Target, a rubrerythrin diiron-binding domain-containing protein from Halobacteroidaceae: MNNFTNKDLFRISKRLMEIKRDRAQTQRLNGDGLEHLLQEMYLSIEEQLRAAAYYRALADIAPNQFAAGMIEEFAADEREHAYQLQRAYERLTGETFVSEYEYEFDLNPDDYVEYLEERVIEETNDYKKYKSFYLMTDNNYLRDIFFNAMHDEMYHALREMYLIHRAMTDMGMM

Starting binder: DDEISDAFFDIIEVVDEFFESPSRDGSSNPKEFAEIAFSLARDVFPDNPELSKIFQDILKSFFGV

Modelled complex:
Amino acid sequence: MNNFTNKDLFRISKRLMEIKRDRAQTQRLNGDGLEHLLQEMYLSIEEQLRAAAYYRALADIAPNQFAAGMIEEFAADEREHAYQLQRAYERLTGETFVSEYEYEFDLNPDDYVEYLEERVIEETNDYKKYKSFYLMTDNNYLRDIFFNAMHDEMYHALREMYLIHRAMTDMGMM
Amino acid sequence: DDEISDAFFDIIEVVDEFFESPSRDGSSNPKEFAEIAFSLARDVFPDNPELSKIFQDILKSFFGV
């Protein structure tokens, strides 16, 4: 039978109080931060749906099948991001997402390069946004969604710069 | 021409390597990836300084530099 010294009992009690305090503080921070992030995710679902519809319209006016096919891949990626965000939101909140908008775009083929330039900026902004979401949470399920979205947005921006190069070269614009 | 298209492919590969590496957490490695990518991108849009700036700004954003 071991005797505990007063020093041993103090150390054990102090450690238990530190564990309890840390757990309570972690729960409060995660709760507050998670609610904010979930609201940002809800808004982002609608933005991804808009982007998918925009890319479908852009693909319809693309100058060739290679460009159209690549832009259709971007549309599919944006829809998948919206689906993953929606599924995560509904699982974590119990609330149903309902899109309030139908998107219709009337794009002029003469402005194709300008549309790509606008998308490059929007994709770069979306990259920064999903990077910030990734940094806001320790939830691995959410981090995987945000990391994949970051990667696709970055990849879209780079491929759009390539499409601008090809369009300008094919038109003889030097 | 094919040389400029090859530069785009190489830039995409550099960005993919950075994105998949632990160094994306803000280590000194982002600077090394960025220097390679900027070197490749420097002359992609030789006659359009606005597009060249946009491309450089995109790369800066991705590498966090």

Nothing here has been measured: every structure and every effect on binding is a computed prediction.

## Trial 1

Problem: The reference, meaning the best design so far, is the starting binder. How would predicted binding shift if it took on D47G and F62H?

Solution: It would likely weaken greatly, so the reference stays. In helix 3 of the binder, F62 rests against the target's Y127, M154, A157 and L158 and makes a backbone hydrogen bond to Y127. Loop residue D47 only grazes the target's M174. The variant has no reliable pose. Polar histidine may suit that hydrophobic patch poorly, though glycine could also loosen the loop.

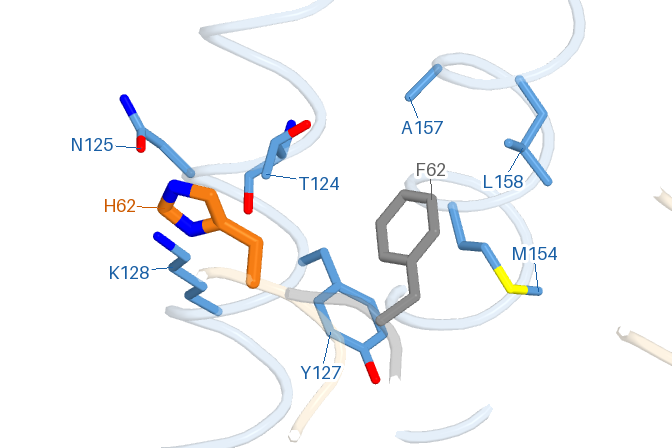
F62H overlaid on the reference pose near the target's Y127, M154 and L158, with the old side chain gray, the new one orange and target residues blue. Throughout, dashed lines are the polar contacts of just the one model drawn; a bond that most other predictions lack is treated as absent in the text.

## Trial 2

Problem: Do V44I and I54L make the binder stickier to the target in the prediction?

Solution: Yes, it is predicted to be stickier, and this becomes the reference. Binder loop position 44 has no lasting target contact either way. In helix 3, I54 touches the target's M161, while L54 reaches V120 too, and the binder's I58 gains T124 and A157. Leucine, branching farther from the backbone, may fit this surface better, although V44I could contribute indirectly.

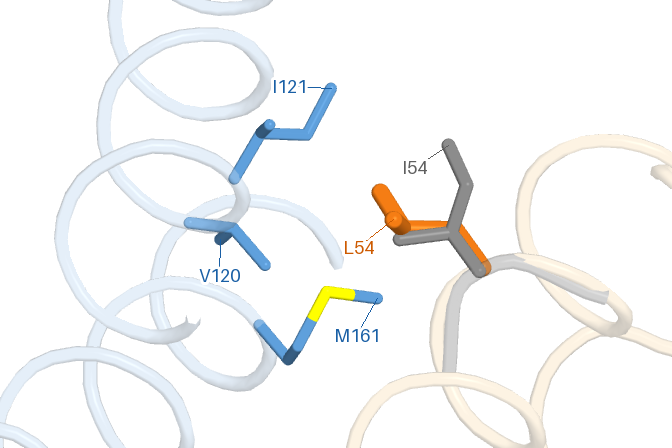
I54L beside the target's V120, I121 and M161.

## Trial 3

Problem: Is the predicted effect of S61V with F62H on affinity positive, negative or null?

Solution: Strongly negative, and both are dropped. The binder's S61 only brushes the target's T124, Y127 and K128, whereas neighbouring F62 is well seated. The variant cannot be placed with confidence. Sharing F62H with trial 1 casts suspicion on that mutation without isolating it.

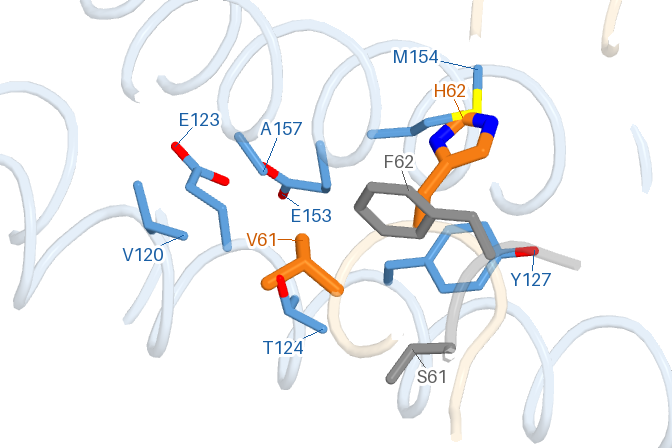
F62H and S61V overlaid on the reference pose near the target's T124, Y127 and M154.

## Trial 4

Problem: Do F8V and I12D give the binder better predicted affinity than the reference has?

Solution: No, far poorer predicted affinity, so neither is kept. Both lie in binder helix 1, where F8 meets the target's M161, Y162 and H165, and I12 meets Y155 and L158. No dependable pose emerges. Valine removes a broad ring and aspartate puts charge against nonpolar surface, so either could be responsible.

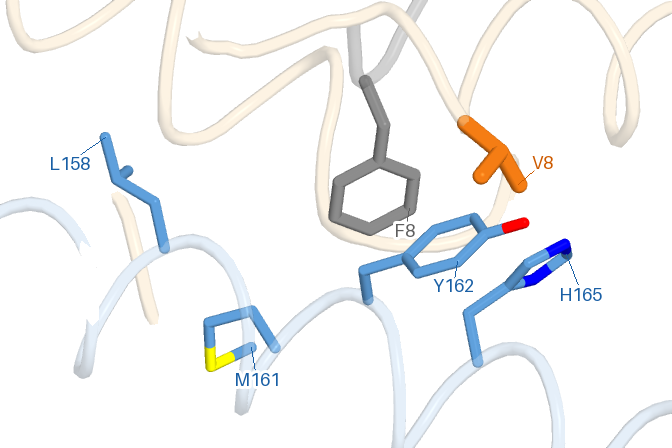
F8V overlaid on the reference pose near the target's M161, Y162 and H165.

## Trial 5

Problem: How would modelled binding shift if the binder took on I58V and F62W?

Solution: It would likely weaken sharply, and the reference stands. The binder's I58 lies against the target's V120, T124, A157 and M161, beside the F62 site. Valine is smaller and tryptophan larger, but the variant's placement is too uncertain to show a gap or a clash. Keeping position 62 aromatic is not enough in this pairing.

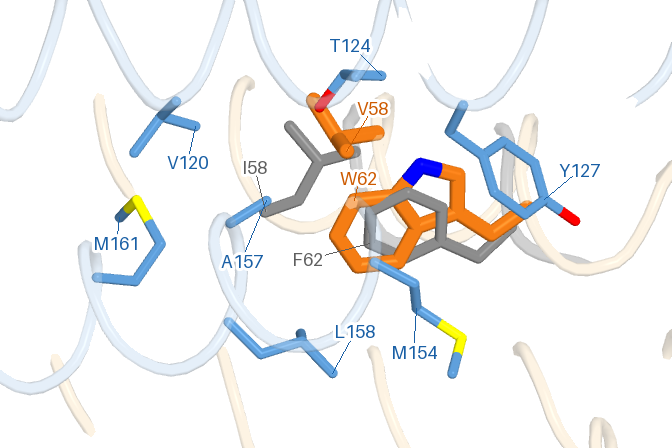
F62W and I58V overlaid on the reference pose near the target's V120, Y127, M154 and M161.

## Trial 6

Problem: Are P22F and S23R expected to make the binder stickier?

Solution: Yes, stickier in the prediction, and both carry forward. These helix 1 positions previously make no sustained target contact. Now F22 lies against the target's K131, Y134 and M150, and R23 against F147. The pose shifts, and the binder's I58 loses T124. The larger side chains plausibly extend the interface, and removing proline may steady the helix, but neither mutation can be credited alone.

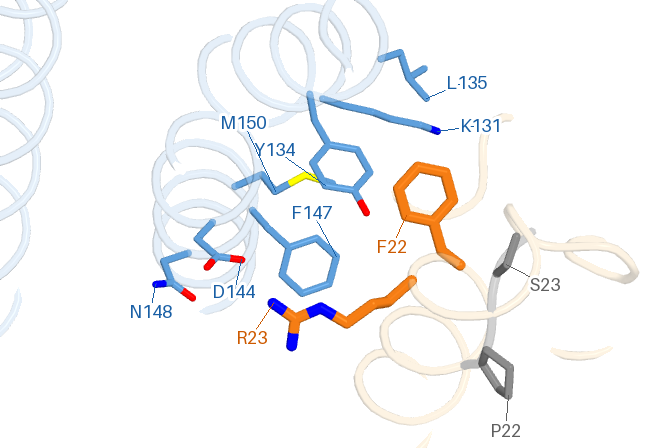
P22F and S23R near the target's K131, Y134, F147 and M150, with the old binder overlaid on the new pose.

## Trial 7

Problem: Do F19L and I58V together have a positive, negative or null effect on computed affinity?

Solution: Strongly positive, making this the new reference. In binder helix 1, L19 keeps F19's contacts with the target's F147, H151 and M154, and trades M150 for Y127. V58 gives up I58's packing on V120, A157 and M161, merely skimming V120, T124 and L158, and the binder's F62 loses A157. These contacts do not explain the gain, though smaller side chains may let the helices settle more comfortably. I58V, also present in trial 5, is evidently tolerable in this setting.

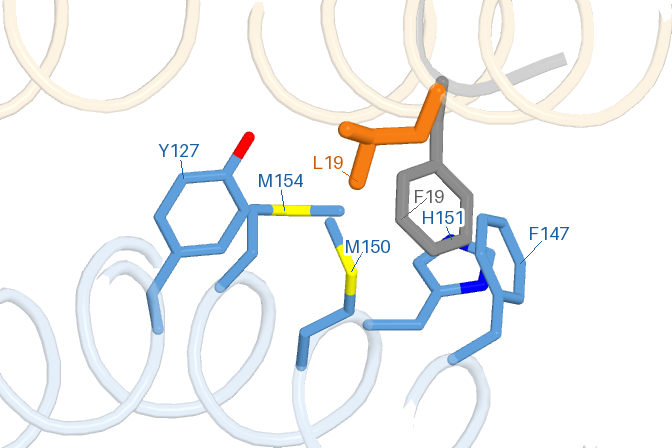
F19L among the target's Y127, F147, M150, H151 and M154.

## Trial 8

Problem: With I12M and F62N, is the binder's predicted affinity better than the reference's?

Solution: No, it is predicted to be much poorer, and both are discarded. The binder's I12 covers the target's Y155 and L158, while F62 now covers T124, Y127, M154 and L158. The variant finds no convincing pose. Methionine stays hydrophobic, so small, polar asparagine seems the likelier cause.

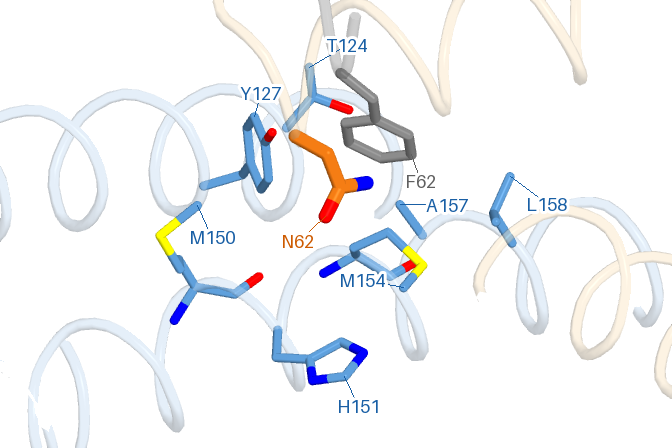
F62N overlaid on the reference pose near the target's T124, Y127, M154 and L158.

## Trial 9

Problem: What would happen to predicted binding if the binder took on L51A and F62N?

Solution: It would probably fall steeply, leaving the reference unchanged. In binder helix 3, L51 contacts the target's E117, I164 and M168. The pair removes nonpolar bulk from both ends of that helix's binding face, which could explain why no trustworthy pose remains.

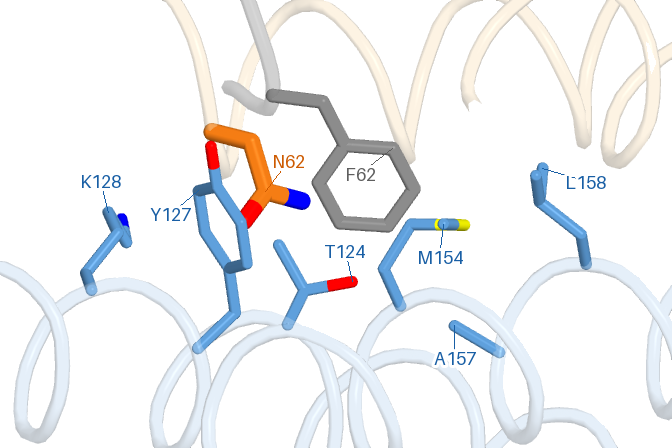
F62N overlaid on the reference pose near the target's Y127, K128, M154 and A157.

## Trial 10

Problem: Do S5V and F62N make the modelled binder stickier?

Solution: No, it is predicted to be far less sticky, so neither is adopted. Early in binder helix 1, S5 touches and hydrogen-bonds to the target's Y162, and valine lacks its hydroxyl. The pose is again unresolved. F62N has now fared similarly with three different partners, suggesting that it is the shared problem.

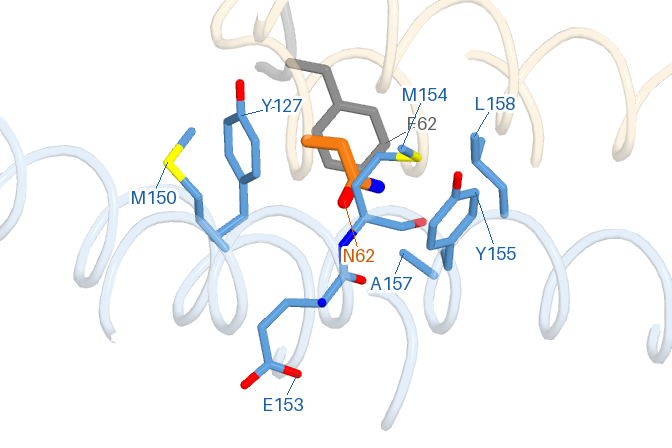
F62N overlaid on the reference pose near the target's Y127, M154 and L158.

## Trial 11

Problem: Is the expected effect of R23Q with L54A on affinity positive, negative or null?

Solution: Negative, and the reference holds. By now the binder's R23 forms a salt bridge with the target's D144 as well as touching F147. Neutral Q23 retains only F147. A54 loses L54's hold on the target's E117, V120 and M161. Either the missing charge pair or the missing nonpolar cover could account for the decline.

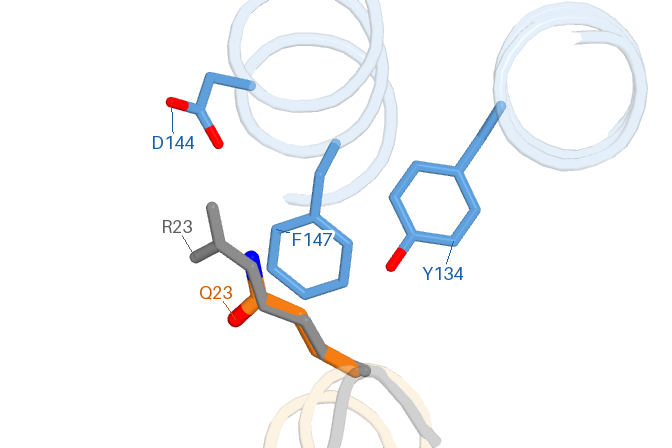
R23Q near the target's Y134, D144 and F147.

## Trial 12

Problem: Do I4V and F62H give the binder higher computed affinity than the reference?

Solution: No, much lower computed affinity, and both are set aside. Binder position 4 touches the target's H165 with either side chain. H62 keeps the backbone hydrogen bond to Y127 and contact with Y127 and M154, but loses T124 and L158. The pose moves, and the binder's L54 loses E117. This suggests that the backbone bond cannot substitute for phenylalanine's wider nonpolar contact.

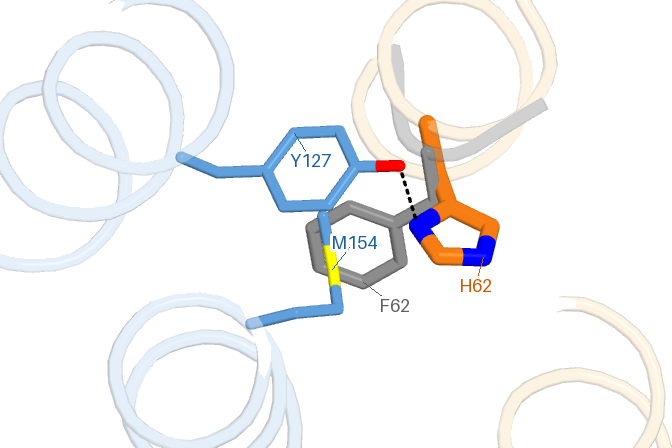
F62H beside the target's Y127 and M154, with the old binder overlaid on the new pose.

## Trial 13

Problem: How would V15I and V58L shift the binder's predicted binding?

Solution: It would likely weaken, so both valines stay. Binder position 15, in helix 1, meets the target's M154 and L158 before and after. L58 reaches the target's M161, and the binder's L54 and F55 gain I121 and L158 respectively, while L19 loses M154. Added contacts need not mean a better fit, and the extra bulk may disturb how the helices sit.

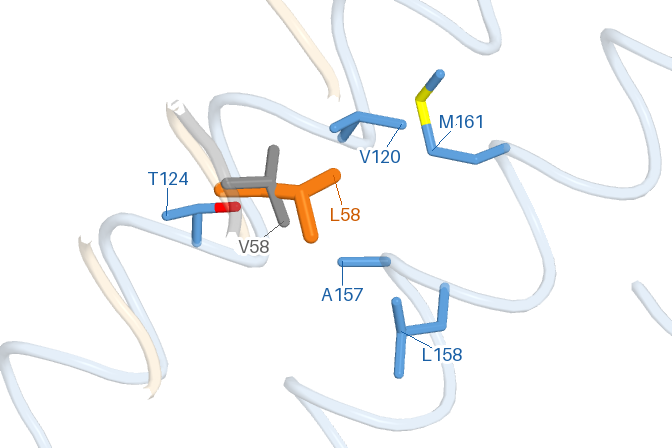
V58L near the target's V120, T124, L158 and M161.

## Trial 14

Problem: Would F22M and L54H be expected to make the binder stickier?

Solution: No, less sticky by prediction, and neither carries forward. The binder's F22 currently rests on the target's K131, Y134 and L135, whereas M22 only glances off Y134, F147 and M150. H54 keeps the target's M161 but loses E117 and V120. Flexible methionine may replace a flat ring poorly, and polar histidine may be ill suited beside V120.

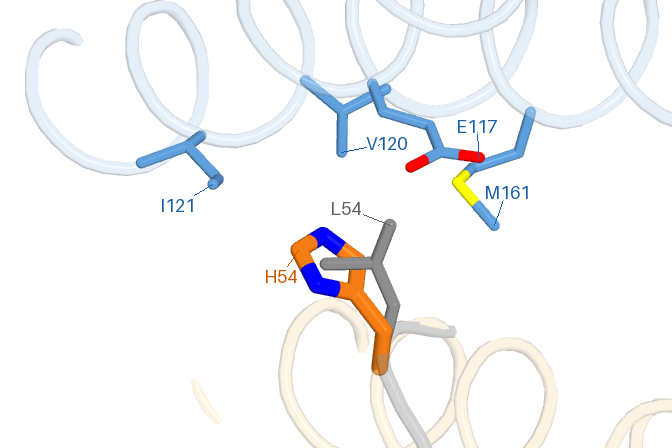
L54H near the target's E117, V120, I121 and M161.

## Trial 15

Problem: Are I12Y and F62A together predicted to be positive, negative or null for affinity?

Solution: Strongly negative, so the reference remains. Tyrosine adds bulk where the binder's I12 meets the target's Y155 and L158, and alanine strips away the ring against Y127 and M154. Without a credible pose, crowding at one site cannot be told from a cavity at the other.

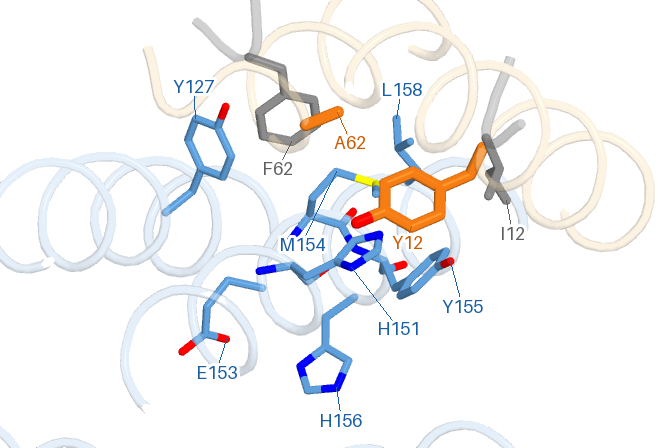
F62A and I12Y overlaid on the reference pose near the target's Y127, M154, Y155 and L158.

## Trial 16

Problem: Do D16A and R23F improve the binder's modelled affinity over the reference's?

Solution: No, modelled affinity is far poorer, and neither is retained. In binder helix 1, D16 hydrogen-bonds to the target's H151 and Y155, and R23 pairs with D144. Neither replacement can make those bonds, and no clear pose results. These polar links may help fix the helix's orientation.

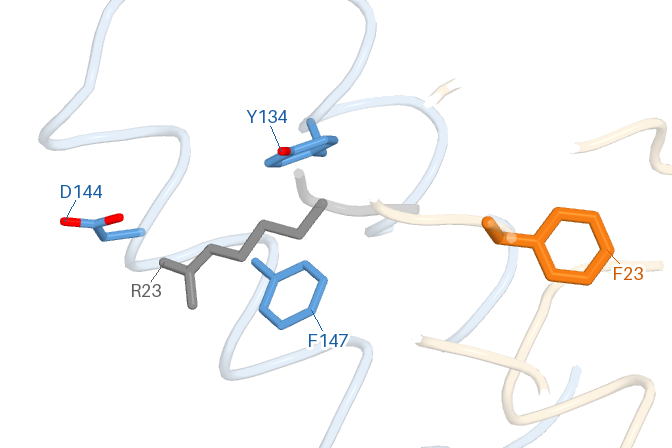
R23F overlaid on the reference pose near the target's Y134, D144 and F147.

## Trial 17

Problem: How would computed binding shift if the binder took on E20D and F62H?

Solution: It would probably weaken greatly, so the reference is kept. The binder's E20 has only marginal contact with the target's F147 and H151, and aspartate preserves its charge. The variant has no well-defined pose, and F62H is again the likelier cause.

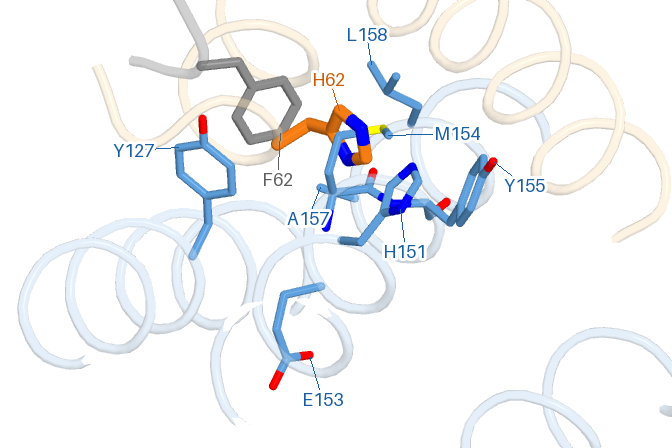
F62H overlaid on the reference pose near the target's Y127, M154 and L158.

## What the predictions favor

The best design comes from trial 7 and carries F19L, P22F, S23R, V44I, I54L and I58V. It has a confidently modelled interface and is predicted to bind far better than the start.

Final binder: DDEISDAFFDIIEVVDEFLESFRRDGSSNPKEFAEIAFSLARDIFPDNPELSKLFQDVLKSFFGV

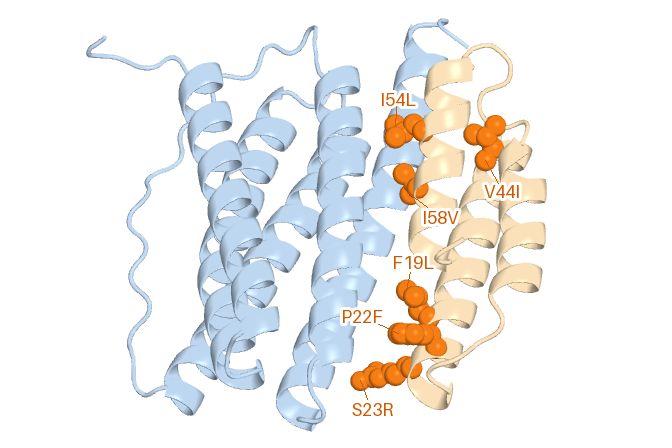
The final complex, with the target pale blue, the binder pale orange and side chains that differ from the start as orange spheres.

The predictions favor a hydrophobic face built from binder helices 1 and 3. Phenylalanine at 62, against the target's Y127, M154 and L158, is the clearest preference: every variant replacing it fares far worse, though always with a second mutation. The binder's F8, I12, V15 and L19 follow the target from H165 to F147, F22 reaches Y134, and L51 and L54 cover the patch around V120, M161 and I164. Polar links complete the fit: binder S5 to target Y162, D16 to H151 and Y155, and R23 to D144.

Within the limits of paired mutations, the predictions favor modest aliphatic side chains at binder positions 15, 19 and 58, leucine at 54 and an aromatic ring at 22. They argue against putting polar groups on the hydrophobic face, cutting its large side chains down, removing the charges at 16 and 23, or adding bulk merely to gain contacts.